# Antibody substitutions against ribosomal protein uS9

A glutamate in a loop of small ribosomal subunit protein uS9 is ringed by polar side chains from both chains of the antibody Fv studied here. Beside it runs a helix that mixes acidic, basic and nonpolar residues. All structures and outcomes come from computational prediction, not measurement.

Target: MAENQYYGTGRRKSSAARVFIKPGNGKIVINQRSLEQYFGRETARMVVRQPLELVDMVEKLDLYITVKGGGISGQAGAIRHGITRALMEYDESLRGELRKAGFVTRDARQVERKKVGLRKARRRPQFSKR

Starting Fv: VH: QVQLQQSDAELVKPGASVKISCKASGYSFTDYYMHWVKQKPEQGLEWIGYINPSFGTIKYNEKFKGKATLTADKSSSTAYMQLNSLTSEDSAVYFCKMSPLDYWGQGTTLTVSS VL: DIVMTQSQKFMSTSLGNRVSVTCKASQNIKDDLAWFQQKPGQSPKTLIYSASNRDSGVPDRFTGSGSGTDFTLTINNVQSEDLAEYFCQQYYDKPRTFGGGTKLEIK

Predicted starting complex, target first:
Amino acid sequence: MAENQYYGTGRRKSSAARVFIKPGNGKIVINQRSLEQYFGRETARMVVRQPLELVDMVEKLDLYITVKGGGISGQAGAIRHGITRALMEYDESLRGELRKAGFVTRDARQVERKKVGLRKARRRPQFSKR
Amino acid sequence: QVQLQQSDAELVKPGASVKISCKASGYSFTDYYMHWVKQKPEQGLEWIGYINPSFGTIKYNEKFKGKATLTADKSSSTAYMQLNSLTSEDSAVYFCKMSPLDYWGQGTTLTVSS
Amino acid sequence: DIVMTQSQKFMSTSLGNRVSVTCKASQNIKDDLAWFQQKPGQSPKTLIYSASNRDSGVPDRFTGSGSGTDFTLTINNVQSEDLAEYFCQQYYDKPRTFGGGTKLEIK
Repeated sequence: MAENQYYGTGRRKSSAARVFIKPGNGKIVINQRSLEQYFGRETARMVVRQPLELVDMVEKLDLYITVKGGGISGQAGAIRHGITRALMEYDESLRGELRKAGFVTRDARQVERKKVGLRKARRRPQFSKR
Repeated sequence: QVQLQQSDAELVKPGASVKISCKASGYSFTDYYMHWVKQKPEQGLEWIGYINPSFGTIKYNEKFKGKATLTADKSSSTAYMQLNSLTSEDSAVYFCKMSPLDYWGQGTTLTVSS
Repeated sequence: DIVMTQSQKFMSTSLGNRVSVTCKASQNIKDDLAWFQQKPGQSPKTLIYSASNRDSGVPDRFTGSGSGTDFTLTINNVQSEDLAEYFCQQYYDKPRTFGGGTKLEIK
């Protein structure tokens, strides 16, 4: 039986994540550790699971993730972004729901919002595949 | 050490309600789903539903809506299943099971005597 | 509801033999199939998830195969501790449903 893998990348601040998903039963591995082992903070663990919970895929997929750079908050956000992109690769029909929830985040939009503590935000959200 | 400890066996009268507990230890209770499964003698297993303590999500098998009510108490790391309007058809062993890791409670035997 | 059928309710074999437990789904469930083992008086234990992936700590003599509607759990080199009932479960759609079980006796 051939197993399909789906891939997405994510960024937040100086953090970058690479996310591979495949059919499974809900395992999440980050830098060769479990989600609980990798993130001690409950809020970070919730952030990682949000897109999966939204589309009811928490228990159907196994995730293998590498992440580097930044702190806990940035890494969790980068992972969430990468999971969202991988989910859209897995099933295009999930795109609308993920976009409505705001999980499709452009790097330029986030950078611009931080800069725009001095200026107006002016960019629409973009999807990673576009 | 991960452990799911369920409440003791219950003997109850028809028409009553019962609340079965499942106390979790050795892991972060809110990070995982808690499932409930019914097993009758000579019959298979039936999925009742789950609760996700961190997001508040509860899903029921339609067959058990109105029969079962799932709750969770984060402060005590305990999941509960209440069964209402009991009949002899509710006599079974009930398991809690965390997901995705393979940890099960020991089972709670419910006997509804007429 | 997706019906999971295990056509053999009882199987008998000898130590060291190879046995296959089958499970059929009433519709395509892709690979969203788990196998459970339940020994007498015990809670179920996951053997296989995603049709073919062994859970942690499960001996490699247990293998899962199949996709779509037809699934098989194969036990190679049957050991005395394999005396148990074996259930399939689909988790493709809700409600999750189990097969009726197959009891394995070892002579």

Numbering is sequential along each chain. Binder residues are marked heavy or light; all others, including that glutamate, E59, are the target's. Each candidate is compared with the baseline, the best design so far, and its substitutions carry forward only if it improves on it.

## Heavy Y to K at position 33 and N to K at 52; light K to N at 94

Do these substitutions improve binding?

Prediction: No, binding is much worse. In the baseline, heavy Y33 (CDR-H1) and heavy N52 (CDR-H2) hydrogen-bond to E53, the tyrosine also lies against V58 and E59, and light K94 (CDR-L3) pairs with D56. The candidate has no reliable pose. Lysines might suit this acidic patch, but perhaps cannot make up for the lost ring and salt bridge.

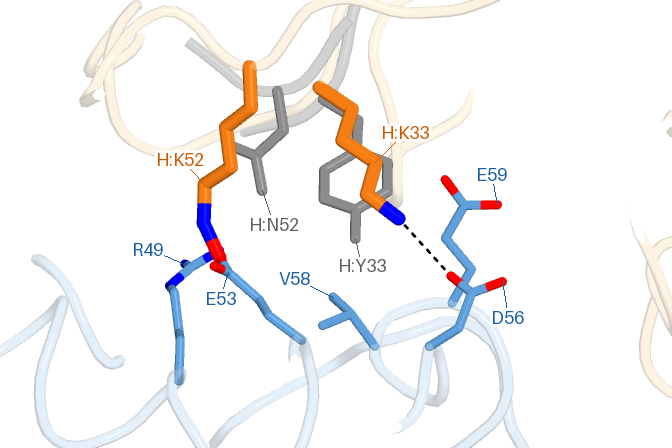
Heavy Y to K at 33 and N to K at 52 with target R49, E53, D56, V58 and E59; old side chains are gray, new ones orange and target residues blue. The close-ups each come from a single predicted structure, whose polar contacts are dashed; the description keeps to bonds found in a majority of the models.

## Heavy D to E at position 31; light Y to E at 49 and K to L at 94

How does complex formation respond?

Prediction: It is strongly disfavoured. Heavy D31 (CDR-H1) forms salt bridges with R45 and R49, while light Y49, in the framework, rests on G24 and N25 and hydrogen-bonds to D62. No dependable complex emerges. Glutamate near D62 may be repelled, and leucine cannot pair with D56 as light K94 does.

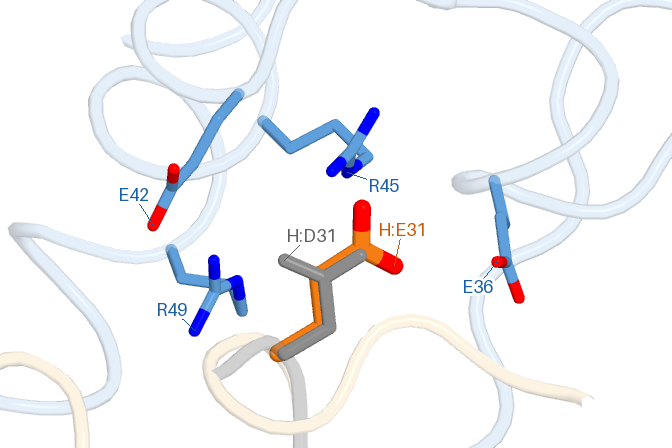
Heavy D to E at 31, overlaid on the earlier pose, with target E36, E42, R45 and R49.

## Heavy S to L at position 54; light D to N at 31

Is this pair worth making?

Prediction: Not for binding; little change is expected. Heavy S54 (CDR-H2) touches M46 and hydrogen-bonds to R49, whereas leucine lies against E42 and M46. Heavy D31 swaps its R49 salt bridge for a backbone hydrogen bond, and heavy Y33 settles against E53. Light position 31 (CDR-L1) hardly meets the target either way. Added packing may offset the polar losses.

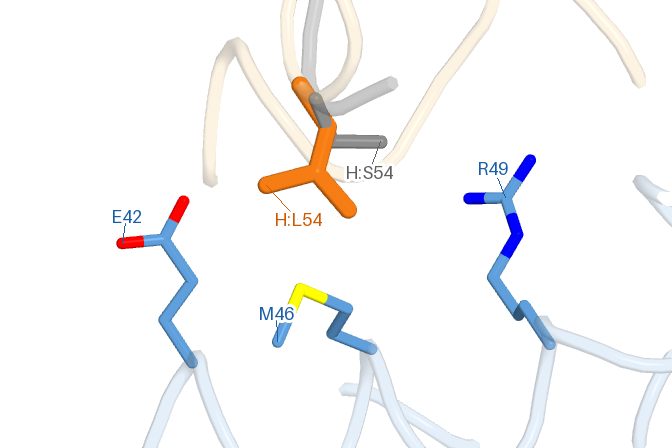
Heavy S to L at 54 with target E42, M46 and R49.

## Heavy D to P at position 31 and Y to F at 33

Does this pair strengthen binding?

Prediction: No, it weakens binding greatly. Proline has no charge to offer R45 and R49, and phenylalanine lacks the hydroxyl for bonding to E53. Either loss could matter, but the pose is too uncertain to tell.

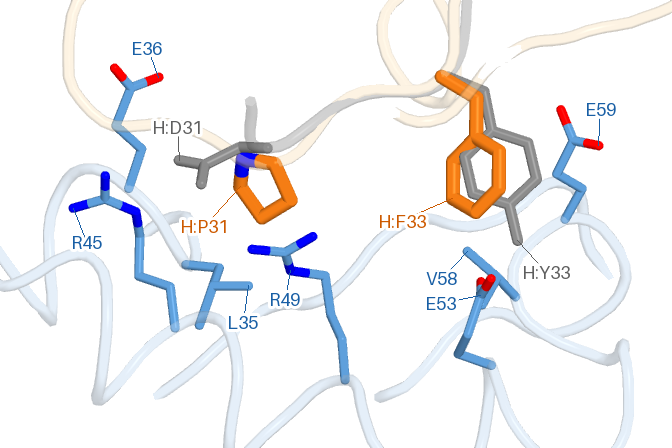
Heavy D to P at 31 and Y to F at 33, overlaid on the earlier pose, with target L35, E36, R45, R49, E53, V58 and E59.

## Heavy S to Y at position 99; light S to D at 50 and Y to S at 91

What happens to complex formation?

Prediction: It becomes far less favourable. Heavy S99 (CDR-H3) hydrogen-bonds to E59. Light S50 (CDR-L2) and light Y91 (CDR-L3) bond to the backbone of P23 and G24 respectively, and that tyrosine also leans on K60. No convincing pose remains, possibly because a bulky ring crowds E59 while the light chain loses its hold on the loop.

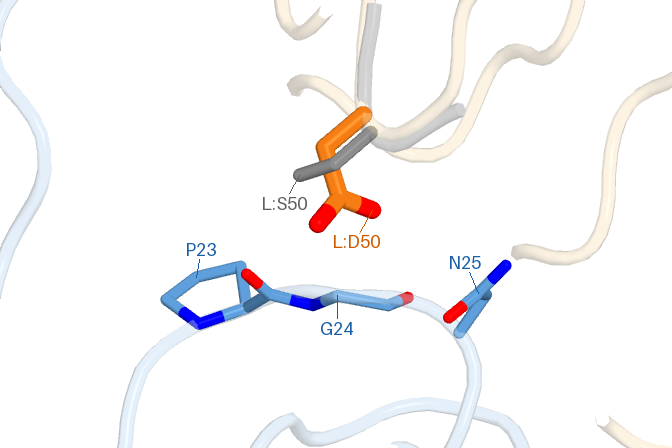
Light S to D at 50, overlaid on the earlier pose, with target P23, G24 and N25.

## Heavy N to K at position 52 and S to D at 54

Are these new charges worthwhile?

Prediction: Probably not; binding falls sharply. Heavy K52 forms a salt bridge with E53 but sits close to positive R49. Heavy D54 gives up the serine's contacts and approaches negative E53. Heavy F55 loses its packing on R49, Q50 and E53, although light D32 gains a salt bridge with K60. On this mixed helix, an added charge seems to meet repulsion as readily as attraction.

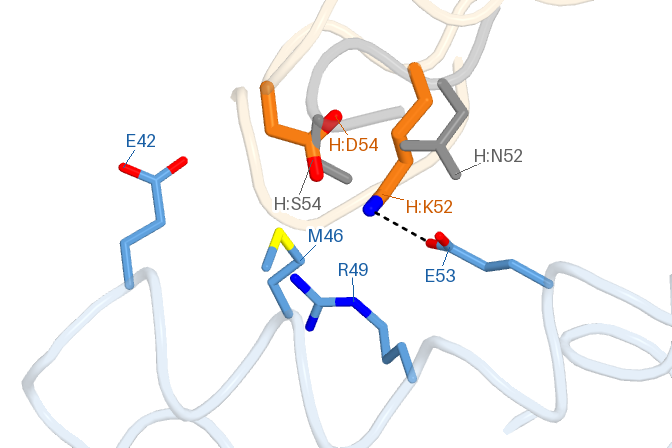
Heavy S to D at 54 and N to K at 52 with target E42, M46, R49 and E53.

## Heavy S to Y at position 99 and P to V at 100; light Y to E at 91

Does this combination help binding?

Prediction: No, binding is far poorer. Heavy P100 (CDR-H3) normally nestles against N25 and G26, next to the serine that holds E59. The candidate's placement is unresolved. Glutamate at light 91 could in principle attract K60, but it removes a packing ring and adds acid near E59.

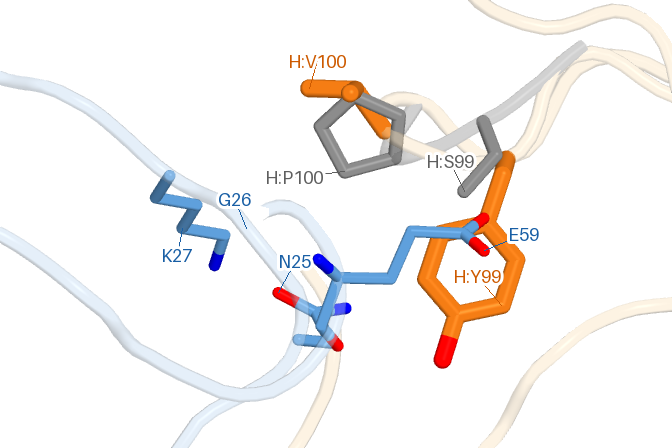
Heavy P to V at 100 and S to Y at 99, overlaid on the earlier pose, with target N25, G26, K27 and E59.

## Heavy N to G at position 52 and P to F at 100

Which way does complex formation move?

Prediction: It is heavily disfavoured, with no trustworthy pose. Glycine removes the amide that bonds to E53, and phenylalanine may be too large for the proline's place against N25 and G26.

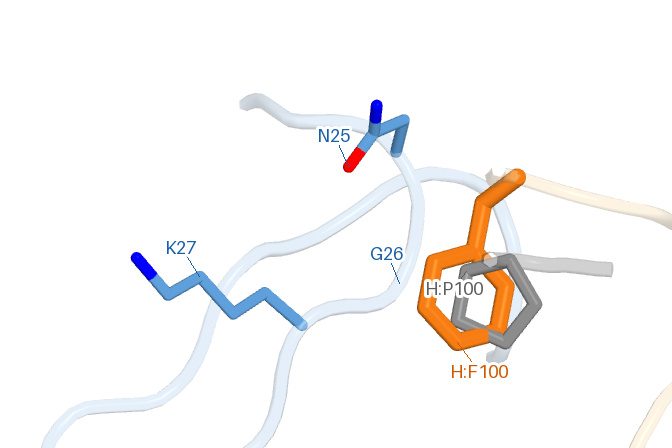
Heavy P to F at 100 with target N25, G26 and K27.

## Heavy T to P at position 57; light Y to G at 91

Would these substitutions pay off?

Prediction: Probably not; a large drop in binding is expected. Heavy T57 (CDR-H2) hydrogen-bonds to E53, which proline cannot do, and glycine leaves nothing to reach G24 or K60. Losing contacts on both chains may explain why no clear pose forms.

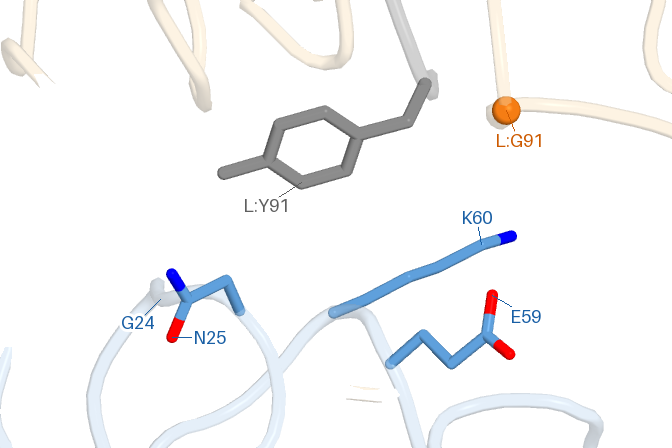
Light Y to G at 91 with target G24, N25, E59 and K60.

## Heavy D to E at position 31, Y to F at 33 and S to M at 54

Do these substitutions tighten binding?

Prediction: No, binding is much weaker. The Fv shifts: heavy E31 only grazes K22 and P23, heavy F33 meets Y6 and Y90, and heavy M54 lies on P23. The original contacts with R45, R49 and E53 at these positions go, as do hydrogen bonds from heavy S28 and T30. Even chemically modest substitutions can together displace a modelled interface.

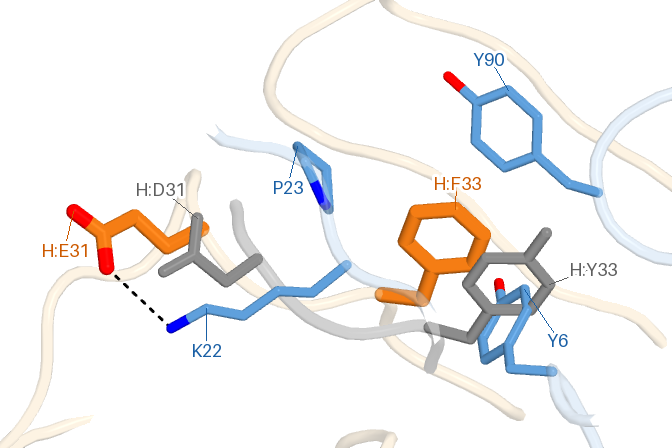
Heavy D to E at 31 and Y to F at 33, with the old binder overlaid on the new pose, and target Y6, K22, P23 and Y90.

## Heavy Y to M at position 32 and F to E at 55; light S to A at 50

What is the effect on complex formation?

Prediction: It is markedly disfavoured, and the pose is indeterminate. Heavy Y32 (CDR-H1) only brushes E36, but heavy F55 (CDR-H2) covers M46, R49, Q50 and E53. Replacing that ring with an acid beside E53 is a plausible cause, though alanine also forfeits the light chain's bond to P23.

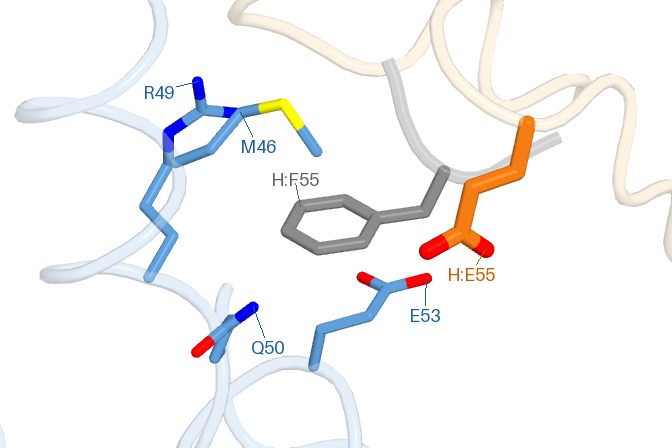
Heavy F to E at 55, overlaid on the earlier pose, with target M46, R49, Q50 and E53.

## Heavy D to S at position 31, S to D at 54 and S to N at 99

Is this trio worth adopting?

Prediction: Probably not; binding declines steeply. Heavy N99 keeps the E59 hydrogen bond and adds packing. Heavy S31, however, trades salt bridges for a backbone bond to R49, and heavy F55 leaves Q50. Heavy D54 again lands near an acid, this time E42, suggesting that negative charge suits this position poorly.

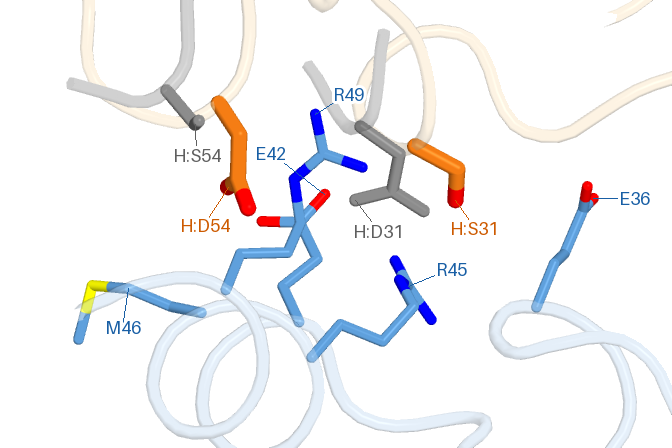
Heavy D to S at 31 and S to D at 54 with target E36, E42, R45, M46 and R49.

## Heavy D to G at position 102; light D to S at 93

Does removing these acids improve binding?

Prediction: Yes, and this candidate becomes the baseline. Neither position, in CDR-H3 and CDR-L3 respectively, makes lasting target contact before or after. Heavy Y33 gains packing on E53, but so it did in the neutral candidate, so contacts do not explain the improvement. Less negative charge or altered loop flexibility might contribute.

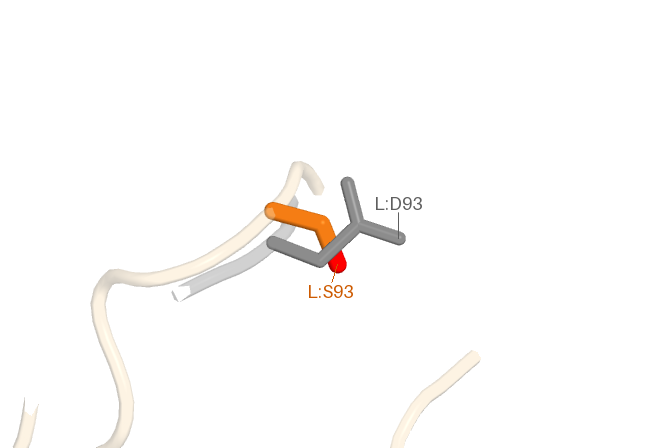
Light D to S at 93, with no target residue near enough to draw.

## Heavy Y to F at position 50; light Y to G at 91

How does complex formation fare?

Prediction: It is strongly disfavoured against the new baseline. Heavy Y50 (CDR-H2) scarcely reaches D56, whereas light Y91 engages G24 and K60. No credible pose is found. Every candidate replacing light Y91 fares badly, which suggests the ring matters, though none changes it alone.

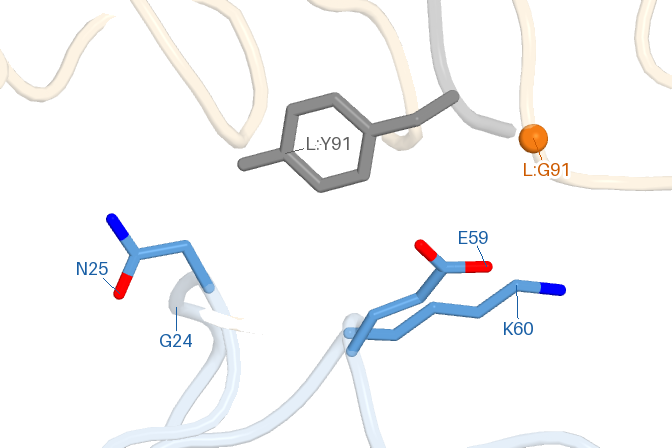
Light Y to G at 91 with target G24, N25, E59 and K60.

## Heavy S to L at position 54, P to A at 100 and L to F at 101

Are these three worth making?

Prediction: Probably, yes; a large gain in binding is expected, and all three carry forward. Heavy L54 replaces a hydrogen bond to R49 with packing along E42, R45, M46 and R49. Heavy A100 leaves the proline's contact with G26 to lie against E59 and bond to it through the backbone; unlike proline, alanine has an amide hydrogen to donate. Heavy F101 (CDR-H3) reaches G24 and N25, where leucine had no steady contact.

The pose shifts, with heavy S28 now bonding to S34 and E36, and heavy T30 exchanging E42 for R49. Leucine at 54 appeared earlier in a neutral candidate, so the CDR-H3 changes or the combination may be responsible.

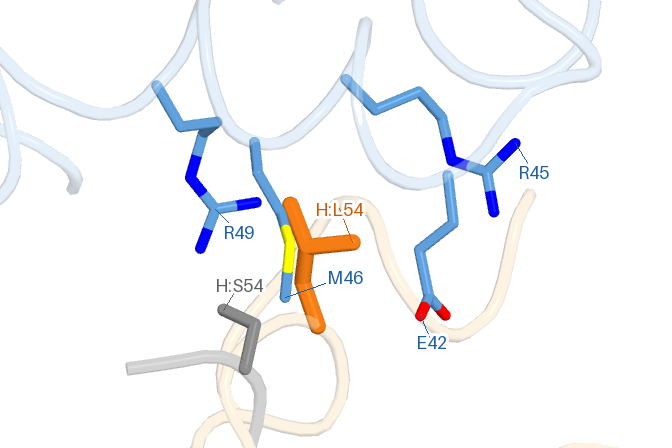
Heavy S to L at 54 with target E42, R45, M46 and R49.

## What uS9 wants from a binder

The best design adds these three substitutions to heavy G102 and light S93. Its modelled interface is confident, and its predicted binding is far better than the starting Fv's.

Final Fv: VH: QVQLQQSDAELVKPGASVKISCKASGYSFTDYYMHWVKQKPEQGLEWIGYINPLFGTIKYNEKFKGKATLTADKSSSTAYMQLNSLTSEDSAVYFCKMSAFGYWGQGTTLTVSS VL: DIVMTQSQKFMSTSLGNRVSVTCKASQNIKDDLAWFQQKPGQSPKTLIYSASNRDSGVPDRFTGSGSGTDFTLTINNVQSEDLAEYFCQQYYSKPRTFGGGTKLEIK

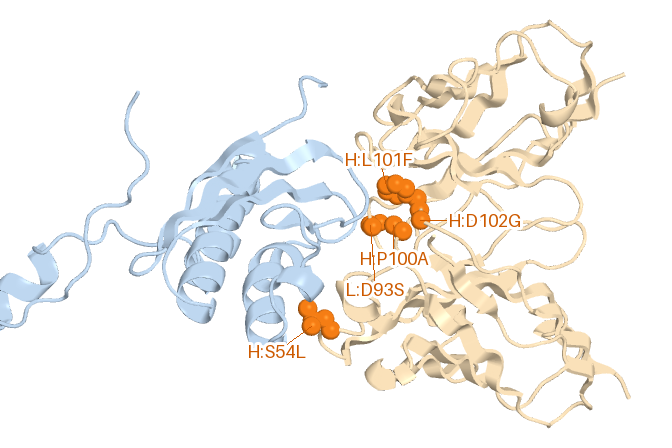
The final complex, target pale blue and binder pale orange, with side chains that differ from the start as orange spheres.

The predictions favour hydrogen-bond donors around E59: heavy H35, heavy S99 and the backbone of a small residue at heavy 100, supported by a salt bridge from light R96. Along the helix, they favour neutral polar groups for E53, from heavy Y33 and N52, and nonpolar side chains at heavy 54 and 55 to cover M46 and the stem of R49.

Aromatic rings suit the loops, with heavy F101 and light Y49 at G24, and light Y91 at K60. Charges fit where they have a clear partner: light K94 with D56, light D32 with K60, light K30 with D91 and heavy K74 with E42.

The predictions argue against new charges at heavy 52, 54 or 55, bulky rings at heavy 99 or 100, and replacing heavy D31, heavy Y33 or light Y91. Since every candidate combines substitutions, these preferences remain inferences.